Side-chain changes in a nanobody against succinate dehydrogenase assembly factor 2

The target is mitochondrial succinate dehydrogenase assembly factor 2 from Dictyostelium discoideum.

Target sequence: MFKSIKQIKSSIGFITTNTTRRNFCSNKIGGFTIKNVEDESKIKINNEISEIEKLRKKLLYQSKERGMLENDLLLGSFATLNIHKLTESQLRDYNLLLQQPDPDIFNWILKKAEVPEEFETEVLKLVQHHCKNDPLGYTRK

Starting nanobody, numbered sequentially: QVQLVETGGGLVQPGGSLRLSCTASGFSIDPHFMNWVRQAPGKGLEWLSGILDGFDKSYYADSVKGRFTISRDNAKNTLYLQMNSLQPDDTAVYFCAKPESLLSSILSGGKEYEYWGQGTQVTVSS

Structure prediction before any mutation:
Amino acid sequence: MFKSIKQIKSSIGFITTNTTRRNFCSNKIGGFTIKNVEDESKIKINNEISEIEKLRKKLLYQSKERGMLENDLLLGSFATLNIHKLTESQLRDYNLLLQQPDPDIFNWILKKAEVPEEFETEVLKLVQHHCKNDPLGYTRK
Amino acid sequence: QVQLVETGGGLVQPGGSLRLSCTASGFSIDPHFMNWVRQAPGKGLEWLSGILDGFDKSYYADSVKGRFTISRDNAKNTLYLQMNSLQPDDTAVYFCAKPESLLSSILSGGKEYEYWGQGTQVTVSS
């Protein structure tokens, strides 16, 4: 049997813990509090958060449910570690990437083929970095 | 000291069942893609099954799908292979194995592993 001692890396330097912008629309105009404006702004903010969280759940599921074992493992591990940290723009780009054929995704995320310009996104670079360094997210030194 | 130890092999009649165990020491199996492979006499390695924690499914070679079931117990740091409907062609030394990385497993087509056990012999004969 071949014996090999290898290192495991798990440094994901692109992940931010929190980018939240919360504004309470409680304003005073001429000494009055405008509650209807506050309520409407809060409802819109909650709806946006709800849609973003629905997208995160959809993409996590889709990342683990591919037509190729290799993509299940590579995309599923990426999403497990990173989906909660992706910005809305990155989530939308990731959504478009996951709609592509599995053989194309496989070749792009492993840099085995040129990536079409429309998929040269920040999130694709994060996926490529993930695949190169430690797709399982195991701690690396 | 990293070590994988397979147990549970033996002689069984065709149609019988065996349950293999693989206990790891020196590392946790929890974050890794853990695999069962086998080597029949005079033949190359054959990948059988793999499991990754946090996924709702396990993966199997066509030759064993429906007959073999991989599972793991992270608390015991142990990997299992339940083998049912065994046939003479299943006679082999069975190994549990951990690839260096998920990428290395994918690029080698399931033929390169960082750690191997000593193996356990399974013999299916009348």

Every structure and outcome here comes from a computed prediction, not a measurement.

1. Q: Binder L102, in CDR3, rests against target L73 and L136. What does L102I do? A: Predicted binding is about the same, so the starting design remains the parent, the design that the next change builds on. The binder shifts, and isoleucine keeps both contacts while adding target L74, apparently an even trade between similar side chains.

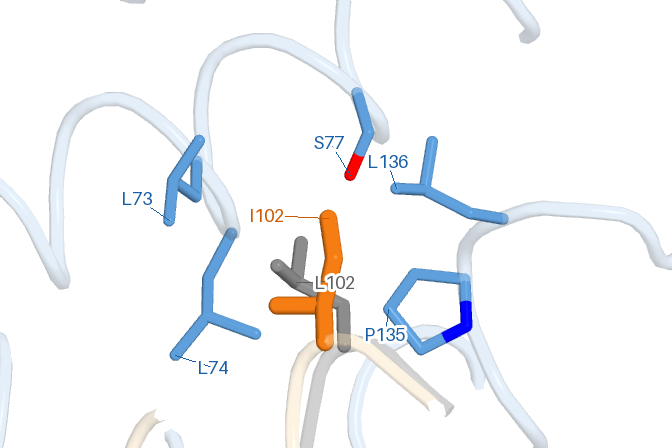
L102I is shown with the old side chain gray, the new one orange, and target residues including L73, L74 and L136 blue. The close-ups each come from a single predicted structure, whose polar contacts are dashed; only those that persist from model to model count as bonds in the text.

2. Q: In CDR2, F55 lies against target K64, D72, L73 and G76. How does F55I fare? A: It is a better predicted binder and becomes the parent. Isoleucine keeps all but the D72 contact. As the binder resettles, its G54 loses a hydrogen bond to target K64, while its K57 gains one to that residue's backbone. A smaller hydrophobic group may fit this helical surface more easily.

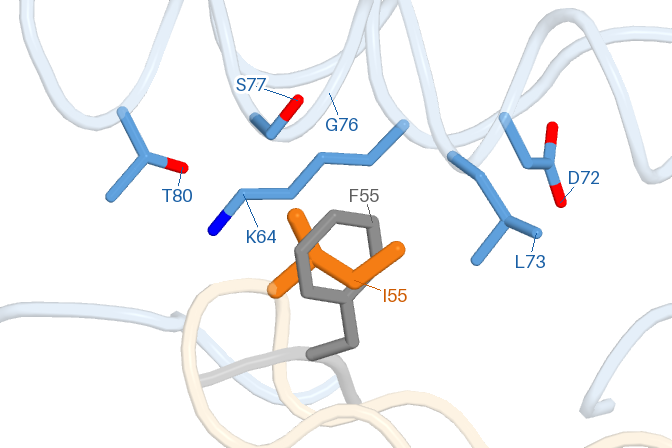
F55I is shown near target K64, D72, L73 and G76, with the old binder laid onto the new pose.

3. Q: G110 in CDR3 only grazes target F2. What follows from G110I? A: Computed binding goes down, and glycine stays. Isoleucine finds no lasting partner. The binder moves, gaining contacts with target R140 but losing the hydrogen bond from its Y59 to target D72. The loop may need glycine's flexibility.

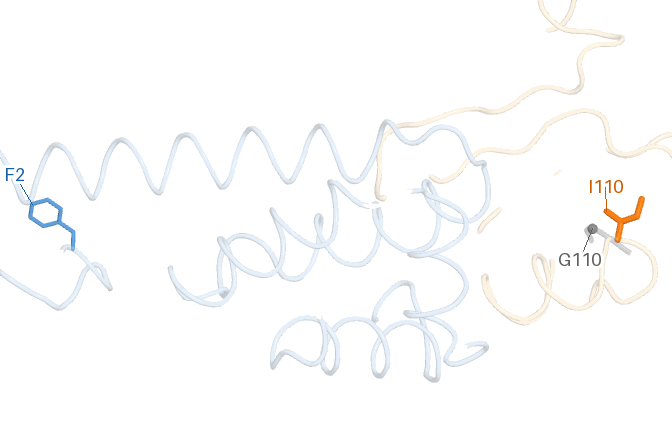
G110I is shown with target F2.

4. Q: In the current parent, binder L102 touches target L73, P135 and L136. What does L102I do here? A: It comes out behind in the prediction and is dropped. Isoleucine misses P135, and in the altered pose binder L103 leaves target L110. Branching near the backbone seems tolerable in step 1 but less so in this arrangement, so a change's effect can depend on its parent.

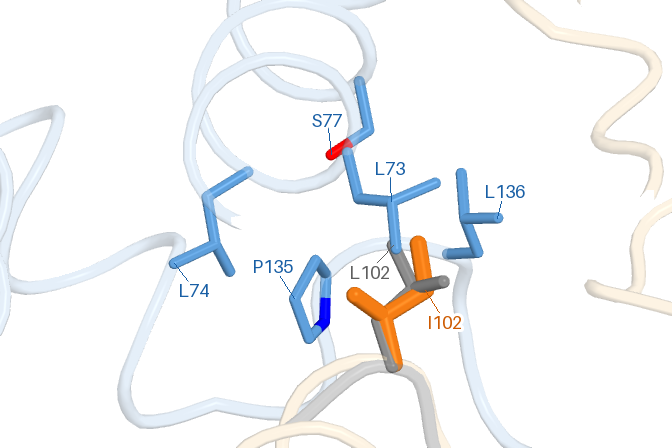
L102I appears beside target L73, P135 and L136, with the old binder superimposed on the new pose.

5. Q: D56 in CDR2 has no consistent contact with the target. Does D56T matter? A: The prediction is essentially level, and the parent stands. Threonine touches target T20 and hydrogen-bonds to its backbone, but the repositioned binder loses the bond from its Y59 to target D72. Gains and losses may cancel.

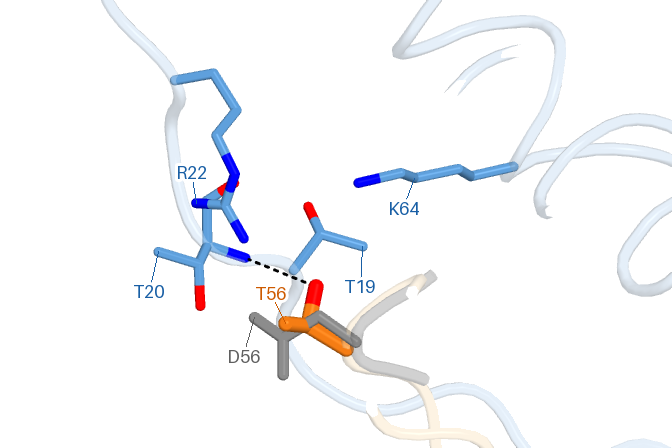
D56T appears with target T19, T20 and R22, with the old binder overlaid on the new pose.

6. Q: K111 in CDR3 brushes target M1. What comes of K111L? A: Computed binding holds about steady, and lysine is retained. The pose adjusts, but leucine makes no stable contact, which suggests that this position contributes little.

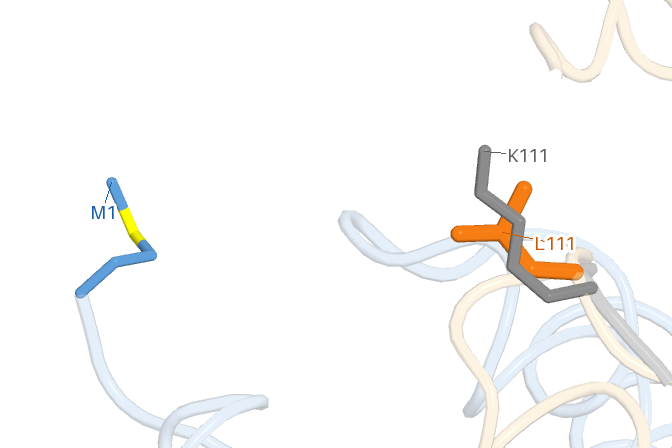
K111L is shown with target M1.

7. Q: K57 in CDR2 forms salt bridges with target E65 and D72 and hydrogen-bonds to the backbone of target K64. How does K57N compare? A: Predicted binding is far weaker, so K57 stays. Asparagine merely skims K64, and binder L52 and I55 both come away from target L73. New contacts with target Y138 do not compensate. A short, neutral amide probably cannot replace lysine's reach and charge at this acidic patch.

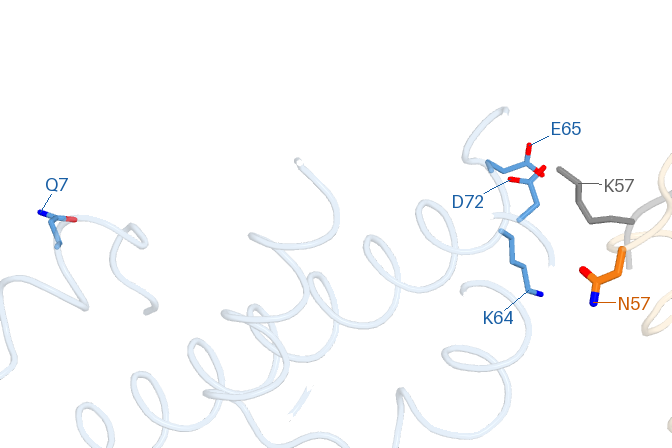
K57N is shown among target K64, E65 and D72.

8. Q: P31 in CDR1 makes only light contact with target L136. What is the effect of P31I? A: The variant is inferior by the score and is set aside. Isoleucine reaches target Y138, but the binder shifts and its L52 and L102 lose target L73. The likely cost is central packing given up for a peripheral contact.

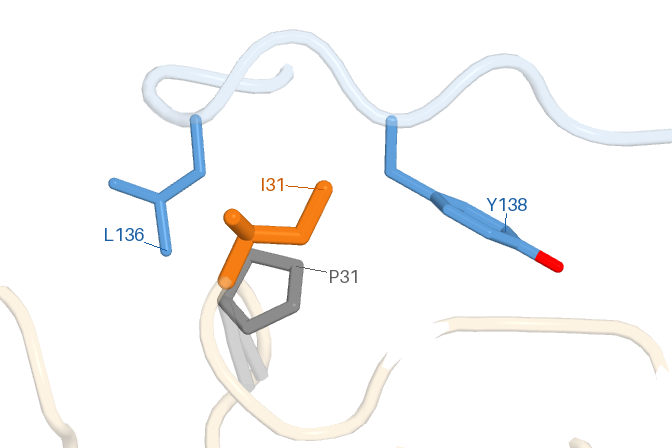
P31I appears beside target L136 and Y138.

9. Q: S105 in CDR3 has just a glancing contact with target F2. Where does S105F land? A: It comes out ahead in the prediction and is carried forward. The binder adjusts, and phenylalanine settles against target L73. The ring plausibly buries hydrophobic surface that a small, polar serine cannot cover.

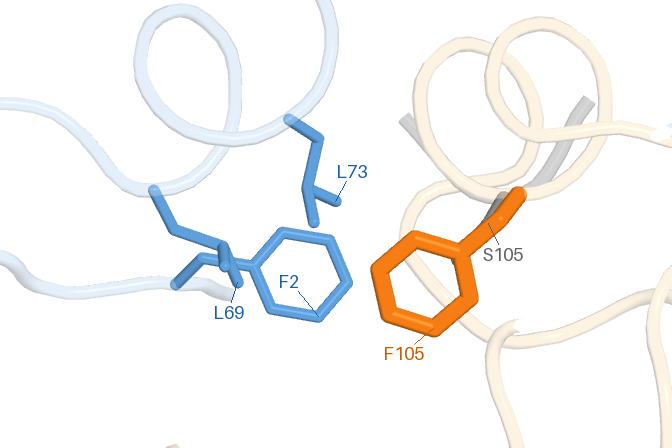
S105F is shown with target F2, L69 and L73.

10. Q: Binder P31 still only grazes target L136. What about P31L? A: Predicted binding is about unchanged, and proline remains. Leucine meets target Y138, as isoleucine does in step 8, but without the losses at L73. The parents differ, so side-chain shape may not be the whole explanation. In neither step does reaching Y138 bring a net gain.

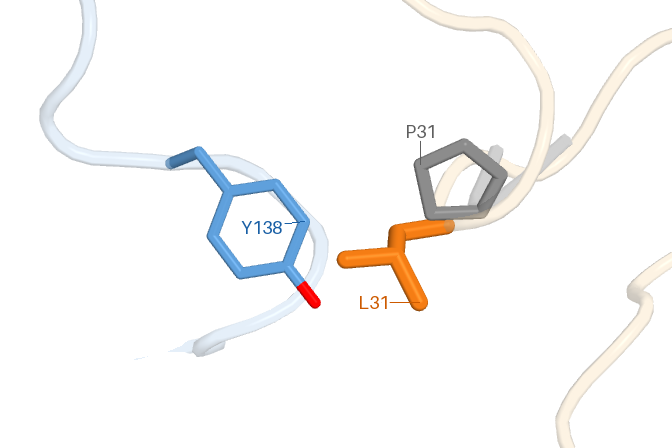
P31L appears next to target Y138.

11. Q: Binder I55 sits against target K64, L73 and G76. What happens with I55R? A: It is a far poorer predicted binder, and isoleucine stays. Arginine keeps K64 and G76 and hydrogen-bonds to the backbone of target D72. However, it gives up L73, which both phenylalanine and isoleucine touch, and binder L52 loses target L136. Lost hydrophobic packing and a positive charge beside K64 probably outweigh the new bond.

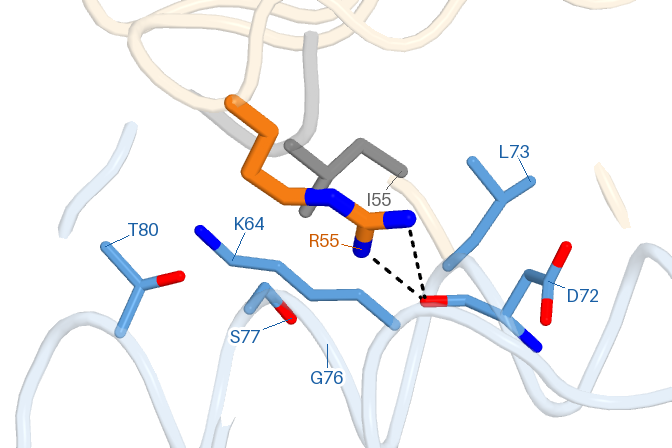
I55R is shown among target K64, D72, L73 and G76.

12. Q: E114 in CDR3 forms a salt bridge with target R140. How does E114D do? A: It roughly ties with the parent in the prediction and is not kept. With the binder repositioned, aspartate instead touches target K141, with a backbone hydrogen bond. This basic end of the target may offer interchangeable partners.

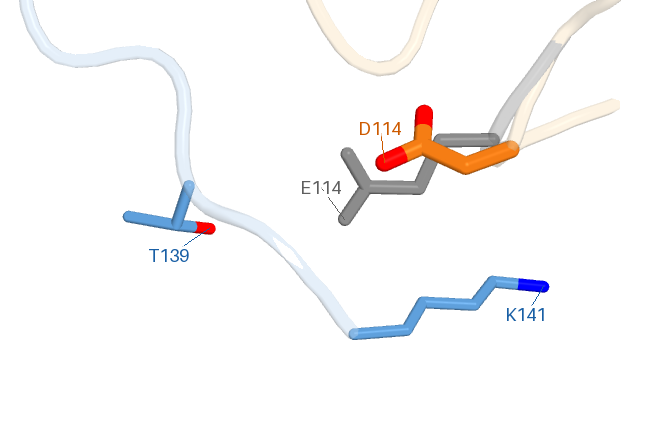
E114D appears near target T139 and K141, with the old binder laid onto the new pose.

13. Q: G54 in CDR2 scarcely reaches target K64 and T80. What does G54L do? A: Computed binding goes up, and this variant becomes the parent. Leucine lies against target S77, T80, L81 and L136 while the binder stays in place. It seems to fill a space that glycine leaves empty between a target helix and loop.

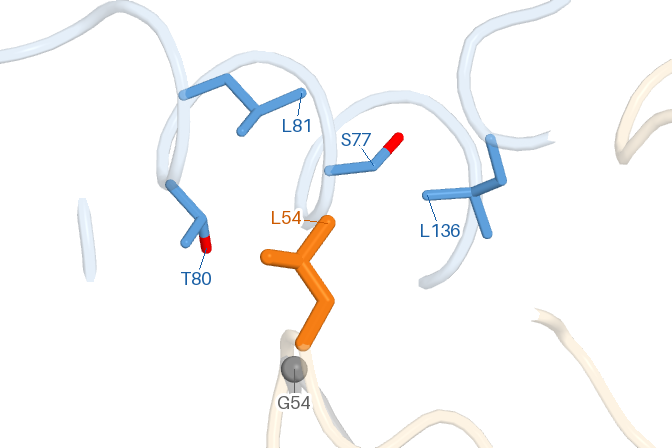
G54L is shown with target S77, T80, L81 and L136.

14. Q: S101 in CDR3 rests on target D134. What results from S101H? A: Predicted binding is much the same, so serine stays. Histidine keeps D134 and adds target P135, while binder F27 and H32 pick up target T139. The contacts do not explain why these additions bring no gain.

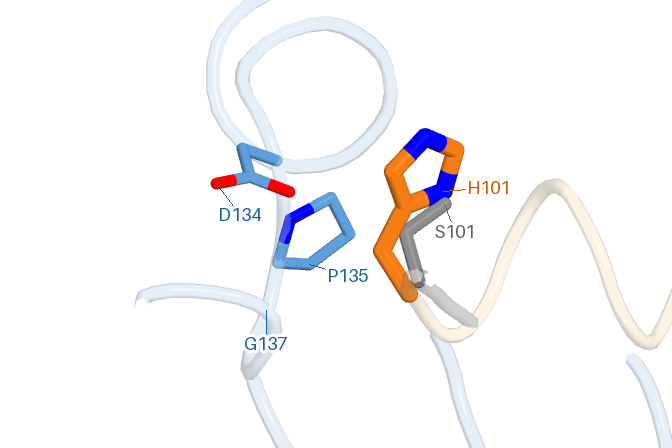
S101H appears beside target D134, P135 and G137.

The best design overall carries F55I, S105F and G54L, and is a far better predicted binder than the start, with a confidently modelled interface.

Final sequence: QVQLVETGGGLVQPGGSLRLSCTASGFSIDPHFMNWVRQAPGKGLEWLSGILDLIDKSYYADSVKGRFTISRDNAKNTLYLQMNSLQPDDTAVYFCAKPESLLSFILSGGKEYEYWGQGTQVTVSS

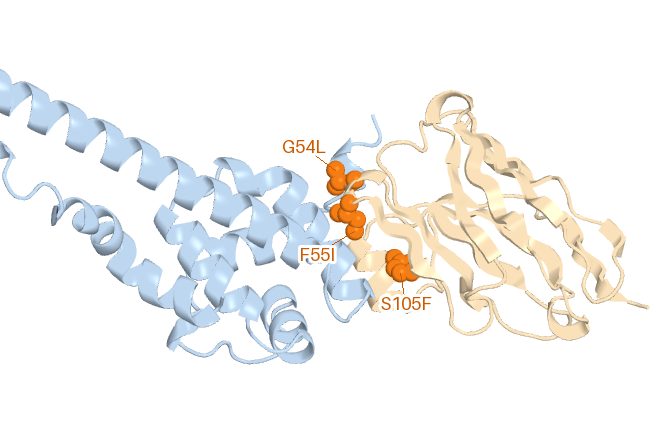
The whole final complex is shown with the target pale blue, the binder pale orange, and the side chains changed by G54L, F55I and S105F as orange spheres.

What does this target want from a binder? The predictions favor hydrophobic cover centered on target L73, which binder F33, L52, I55, L102 and F105 all touch. Around it, binder W47 meets target L69, binder L103 meets target L110, and binder I106 meets target E70, L74 and F106. Among the side chains tried, the preference is for leucine at binder position 54, compact isoleucine at 55, an aromatic ring at 105 and, depending on the parent, leucine at 102. The favored polar anchor is a long, positive side chain at binder position 57, pairing with target E65 and D72, with binder Y59 also hydrogen-bonding to D72.

The predictions argue against arginine at binder position 55, a short neutral residue at 57, and isoleucine at 31 or 110. New contacts toward either end of the target chain bring little computed benefit, and they appear to be a poor exchange for packing on L73.